# Editing a minibinder against a Bacteroidota STAS/SEC14 domain protein

The starting design was an 80-residue helical minibinder, seated against a STAS/SEC14 domain-containing protein from Bacteroidota mainly through its second and third helices.

Target: MVVFDSEFLKITYDEANQAVLEEWKLYYGPKIELDSFRQPMLELVKAFKGNKATKWLADNTEQTRLNEKDQWWLEDHLYPQLVEAGLQHVALVNTKNILGTAIAKNSIRNLSRSVEIEIFNKNQDAKNWLGTI

Starting binder: SKYFKLNKKEIEEDEEEAKKYNEEDYAYLIQTVRDIFSEALKAGPASPLYLQAVREALKDKDVFIRETARQFILEQEAKQ

In silico complex, binder last:
């Protein structure tokens, strides 16, 4: 089921794996405006509540690197709402490289204290893992 | 540099791209990348982990990551 769909981001509910899928389409550089990032991310919270979901696939392969204010907003506002809505497992998809993996681990370090997070370099592997939970 | 080739044309193109943004808004990203390099550098300036992380950063899609890598290279060379 499609929850949100834009030029940069698609959010769906995958009934087969019982997961909310957040899949970025286009790397846009540091040009993404604050409201263009945060409002779509709140659609994730709605998707979790509406489907009683506990699993999140975040495919950030094409996602723009976040500025400082958006990173703080994720940590202070989005992650707590997802955890309150029932989030238990995150599959994070990134490109296979040392730098990208380290940046990704740093960005989720606080969330990983509350939920189980696994990092993948292929979208299908992340879906498969979530399907086994 | 012994391990890294810096390209003047790419540097000039990145300087023009970076003007579109306020670098202070990306201070967290820049510091995160520098911390990753510093941690990897503990195994030595010839370590494969360090060299590959810096090479990846030089080709990153994000202009501030590319510029951070170049600044870090130059800083390390100035200490030699």
């Amino acid at each position: 089921m499609v929850v949100f769909d834009s030029e940069f981001l698609k959010i769906t509910y995958d009934e087969a794996n019982q997961a909310v899928l957040e899949e970025w389409k286009l790397y846009y550089g540091p040009k993404i405006e604050l409201d263009s990032f945060r409002q779509p991310m709140l659609e994730l919270v709605k998707a979790f509540k509406g489907n009683k979901a506990t699993k999140w696939l975040a495919d950030n392969t094409e996602q723009t690197r976040l500025n400082e204010k958006d990173q703080w907003w994720l940590e202070d506002h989005l992650y707590p709402q997802l955890v309150e809505a029932g989030l238990q497992h995150v599959a994070l998809v990134n490109t296979k490289n040392i730098l990208g993996t380290a940046i990704a681990k740093n960005s989720i370090r606080n969330l990983s204290r509350s939920v189980e997070i696994e990092i993948f370099n292929k979208n299908q592997d992340a879906k498969n893992w979530l399907g086994t939970i | 540099s012994k391990y890294f080739k810096l390209n003047k044309k790419e540097i000039e193109e990145d300087e023009e791209e970076a003007k579109k943004y306020n670098e202070e808004d990306y201070a967290y990203l820049i510091q995160t990348v520098r911390d990753i390099f510093s941690e990897a550098l503990k195994a030595g300036p010839a370590s494969p982990l360090y060299l590959q992380a810096v090479r990846e950063a030089l080709k990153d899609k994000d202009v501030f990551i590319r510029e951070t890598a170049r600044q870090f290279i130059l800083e390390q060379e100035a200490k030699q």

Nothing was tested in the lab, so all structures and binding effects here are model predictions.

Binder I36 lay against target L99, A102 and I103, with binder L49 and Q52 on neighboring I98. Binder E56 hydrogen-bonded to the backbone of target I98 and L99, and binder D60 formed a salt bridge with target R65. Farther along, binder Y21 and Y26 rested on target P30, while binder Y28 covered target E68. Each mutant was built from the running best and compared with it.

## Helix 3 and the loop beyond it

The predicted annotation for A53L was affinity-enhancing. Alanine in helix 3 had only grazed target I98 and L99, whereas leucine settled against both, probably filling space beside these hydrophobic side chains. Although binder L49 lost touch with target I98, this mutant became the running best.

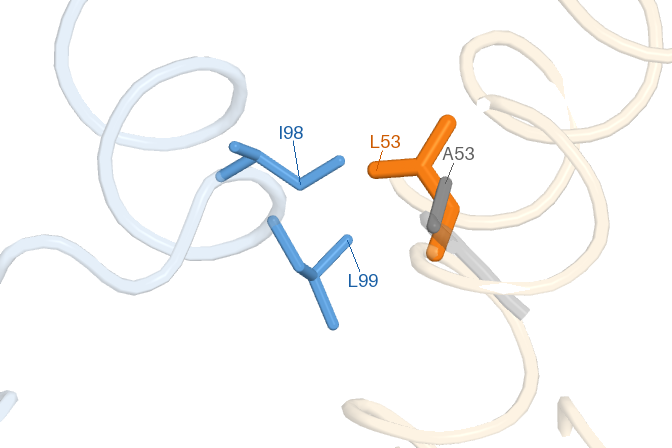
A53L beside target I98 and L99, with the old side chain gray, the new one orange and target residues blue. These views use one predicted model apiece and draw its polar contacts as dashes; the text counts only contacts that most of the models share.

According to the prediction, E56A+D62E made the binder better at holding the target. Alanine gave up the hydrogen bonds to the backbone of target I98 and L99. At loop position 62, glutamate kept the hydrogen bond to target Y27 and leaned on that residue instead of P30 and R65. Its longer reach may have helped, but neither edit was tried alone. Both were carried forward.

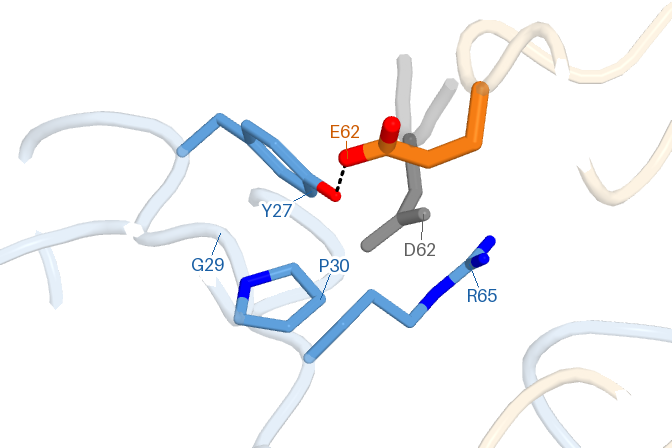
D62E with target Y27, G29, P30 and R65.

## Around target L99 and I103

With I65M in the binder, affinity was expected to fall. Isoleucine in helix 4 had brushed target R65 and L99, and methionine added only a faint touch on I103. Meanwhile, binder I36 lost contact with target L99, so the longer side chain may have disturbed the packing nearby.

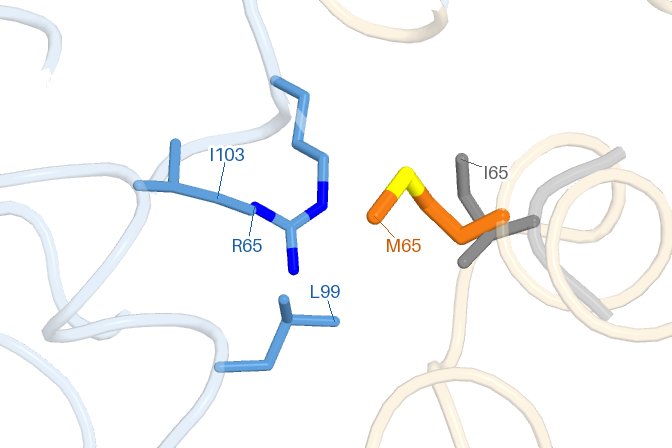
I65M near target R65, L99 and I103.

Under I36K+L53N+E62Q, modelled affinity moved sharply downward. The mutant could not be placed reliably on the target. Binder I36 and L53 had both covered the hydrophobic patch around target L99, where a charge and a polar amide would probably be costly to bury. The loop edit's share was unknown.

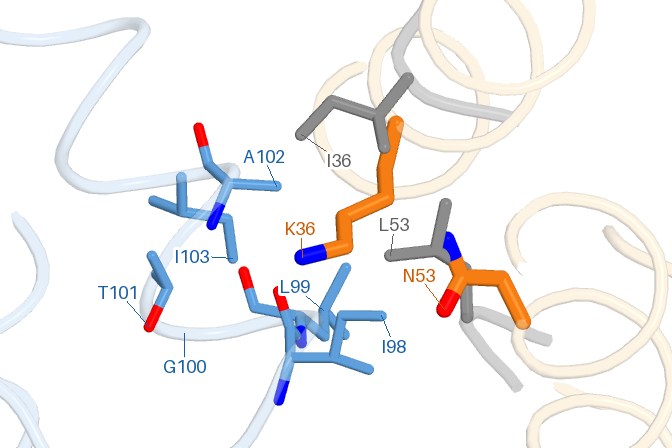
I36K and L53N laid onto the earlier design's pose, with target residues I98 through I103.

L29V+Q52D+E62Q was annotated as affinity-reducing in the model. The shorter valine in helix 2 still reached target I103 but no longer R65. Aspartate stayed on target I98, putting a charge beside a hydrophobic group, while glutamine at 62 lost the hydrogen bond to target Y27 and moved onto R65. Any of these could have contributed.

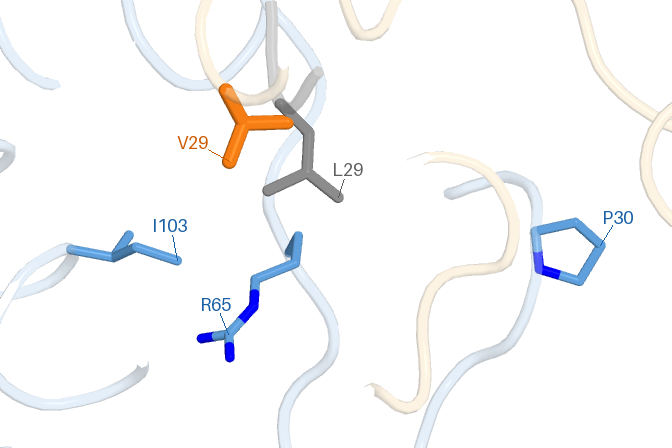
L29V with target P30, R65 and I103.

## Along helix 2 and its neighbors

The prediction had Y26N making the binder worse at holding the target. Tyrosine had spanned target P30 and K31, but asparagine reached only P30. An aromatic ring stacks well on proline and on lysine's carbon chain, so the small amide probably left too much of this loop uncovered.

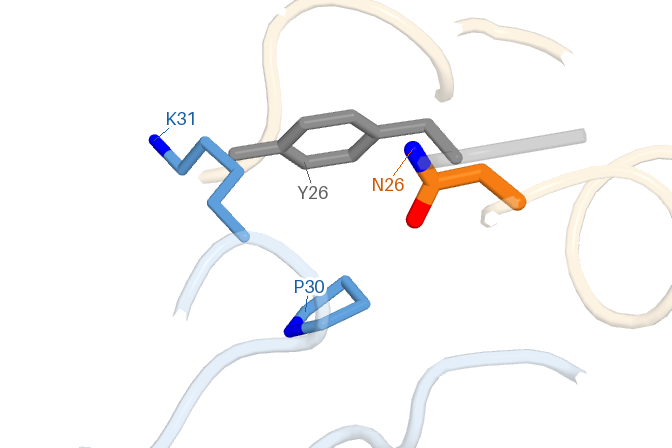
Y26N beside target P30 and K31.

Should the binder carry I36L+L49M, the model indicated, its affinity would fall steeply. Leucine at 36 kept target A102 and I103 but lost L99, while methionine touched target I98 as its predecessor had. Both edits preserved hydrophobicity, which suggested that shape mattered too, though neither was isolated.

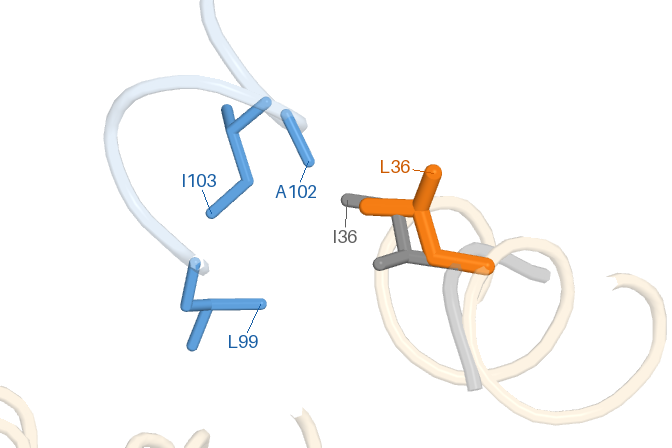
I36L with target L99, A102 and I103.

Under A27S+A56E, predicted affinity moved downward. Serine made a hydrogen bond to target E68 where alanine had no lasting contact, and glutamate recovered the bonds to the backbone of target I98 and L99. However, binder Y28 left target Q71 and binder L49 left I98. Extra hydrogen bonds did not guarantee a gain, and the contacts did not settle which edit was costly.

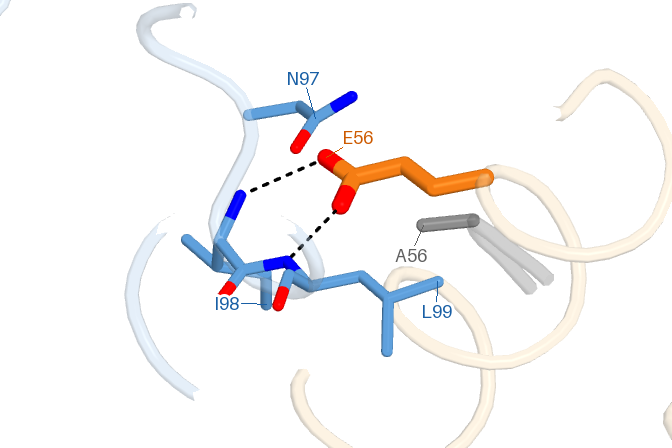
A56E beside target N97, I98 and L99.

## Helix 4 and the target loops

The computed annotation for I65V was roughly affinity-neutral. Valine skimmed target R65 and L99 just as isoleucine had, although binder V33 lost contact with target I103. This marginal position seemed to tolerate a smaller branched side chain better than a long methionine. The running best kept isoleucine.

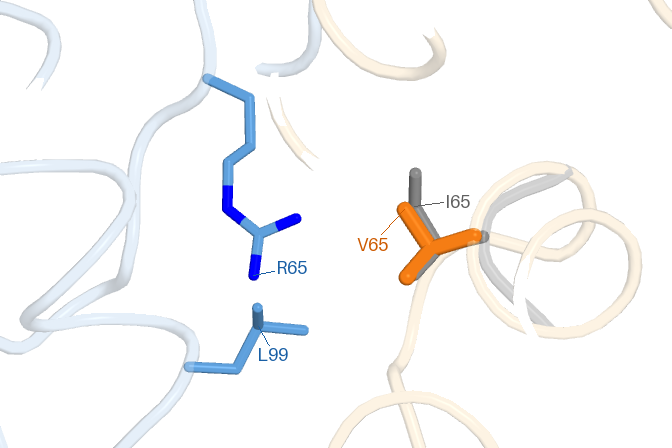
I65V near target R65 and L99.

By the prediction, Y26F+K61D left the binder worse at holding the target. Phenylalanine preserved tyrosine's contacts with target P30 and K31. Lysine at 61 had lain against target Y27, whereas the short aspartate only grazed K31. Losing lysine's long chain against that ring was the likelier cause, though the missing hydroxyl at 26 could not be excluded.

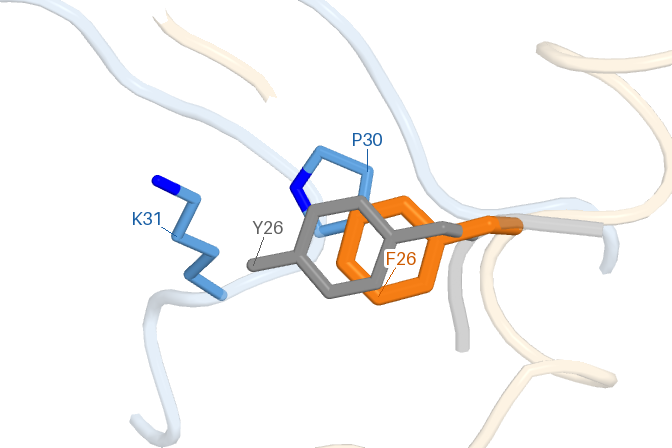
Y26F beside target P30 and K31.

With Y26F+Y28E+D60R, affinity was expected to drop a long way. The binder shifted, and phenylalanine moved from target P30 and K31 to N67. Tyrosine at 28 had covered target N67, E68 and Q71; glutamate found a hydrogen bond to target W72 but sat close to the negative E68. Arginine at 60 forfeited the salt bridge with target R65. Both new charges looked mismatched to their surroundings.

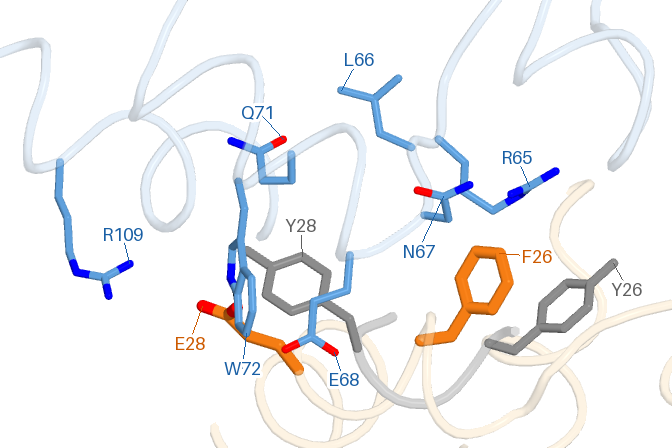
Y28E and Y26F with target R65, L66, N67, E68, Q71, W72 and R109.

## The face toward target I98 to N106

Under Y28E+I36V+I65L, computed affinity moved far downward. Glutamate again crowded the like charge of target E68 and lost tyrosine's contacts with N67 and Q71. Valine at 36 reached only target A102, giving up L99 and I103, and leucine at 65 remained peripheral. Repulsion and thinner hydrophobic packing were both plausible causes.

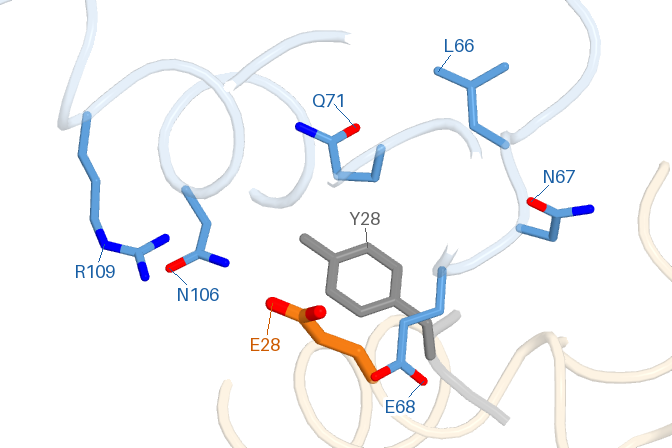
Y28E with target L66, N67, E68, Q71, N106 and R109.

T32Y+I36D was annotated as strongly affinity-reducing in the prediction. No trustworthy binding arrangement emerged. Threonine had fitted against target N106, where tyrosine may have been too bulky, and aspartate replaced the isoleucine facing target L99, A102 and I103 with a charge that would be hard to bury.

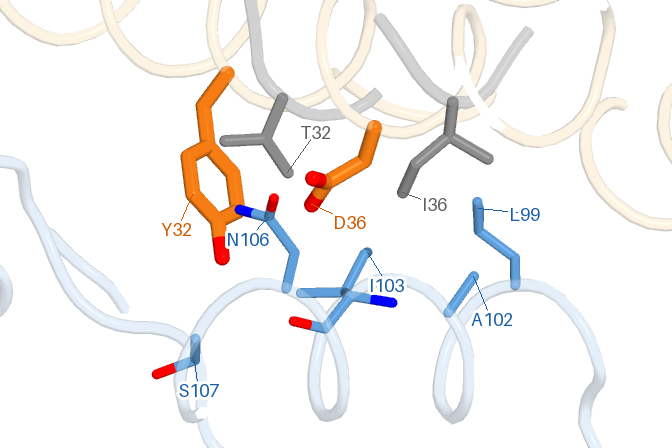
I36D and T32Y laid onto the earlier design's pose, with target L99, A102, I103, N106 and S107.

According to the model, Q52H made the binder much worse at holding the target. Histidine touched target I98 just as glutamine had, while binder L49 slipped off it. This single edit showed that position 52 was sensitive, but the contacts did not explain so large a loss.

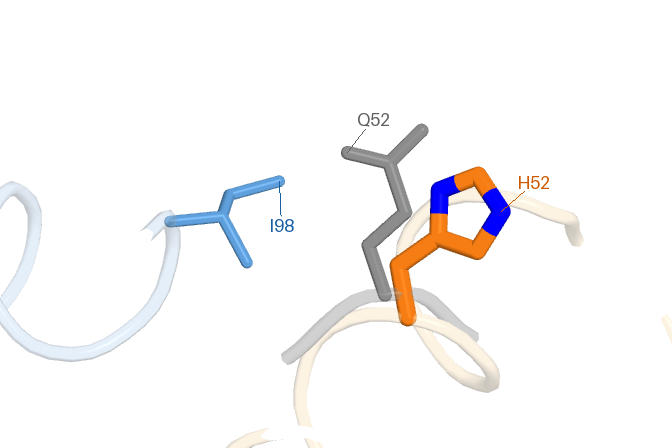
Q52H beside target I98.

Were the binder to carry I36Y+Q52M, its predicted affinity would fall sharply. Tyrosine stayed on target A102 and hydrogen-bonded to its backbone, but lost L99 and I103. Methionine kept glutamine's contact with target I98. Binder Y28 and T32 also came away from target Q71 and N106, respectively, perhaps because the large ring unsettled helix 2.

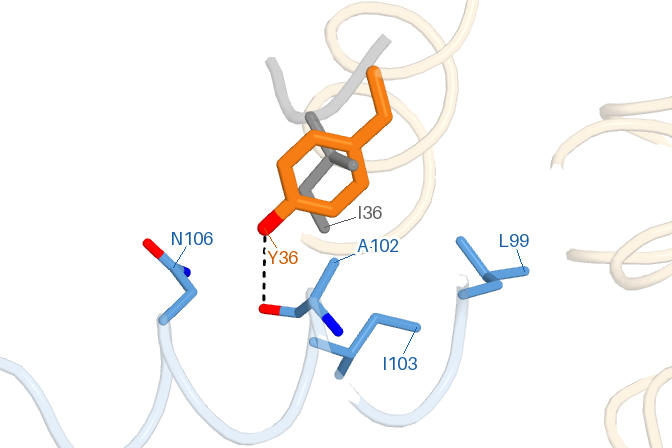
I36Y with target L99, A102, I103 and N106.

Under Y21L+T32S+A56E, modelled affinity moved upward. Leucine in the binder loop gave up tyrosine's contact with target K31. Serine hydrogen-bonded to target N106, which threonine had simply rested against. Glutamate lay along target N97, I98 and L99 and regained its bonds to the backbone of the latter two. Binder D25 and Y28 also gained hydrogen bonds to target E68, and Y28 another to the N106 backbone. Since A56E had earlier appeared in a losing mutant, credit belonged to the combination, which was carried forward.

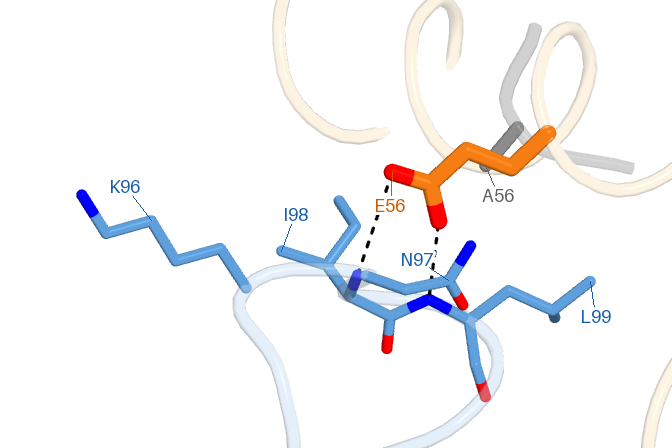
A56E with target K96, N97, I98 and L99.

## What this target wants from a binder

The best design overall was Y21L+T32S+A53L+D62E, with position 56 back at its original glutamate. It was predicted to bind far better than the start, through a confidently modelled interface.

Final binder: SKYFKLNKKEIEEDEEEAKKLNEEDYAYLIQSVRDIFSEALKAGPASPLYLQLVREALKDKEVFIRETARQFILEQEAKQ

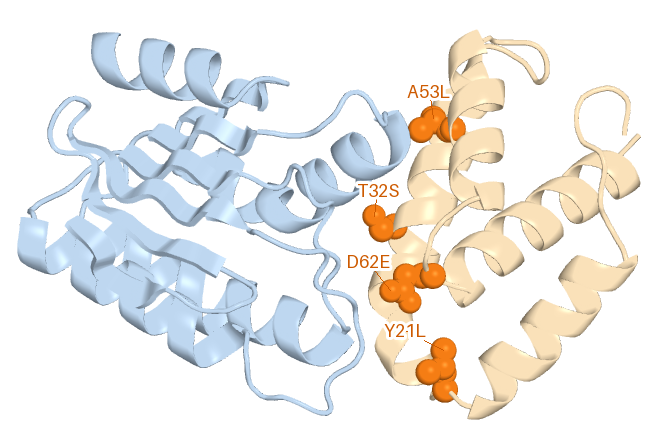
The final complex, with the target pale blue, the binder pale orange and side chains that differ from the start as orange spheres.

The predictions favored well-fitted hydrophobic cover for target I98, L99, A102 and I103. Binder L53 was the only gain traced to a single edit. Every mutant replacing binder I36 fared far worse, although each carried other edits too. Binder L29 and V33 completed this surface, and glutamine remained the preferred residue at 52.

Around that core, the predictions favored aromatic rings at binder 26 and 28, facing target P30 and E68, and a small hydroxyl side chain at 32 for target N106. In the binder loop, D60 paired with target R65, while K61 and E62 met target Y27. Glutamate at 56 could bond to exposed target backbone, but its benefit depended on the accompanying edits.

The changes to avoid, on these predictions, were charged or polar groups at binder 36 and 53, reshaping I36, an acid at 28 beside target E68, and a positive charge at 60 near target R65. Asparagine at 26, histidine at 52 and methionine at 65 each lowered predicted affinity on their own.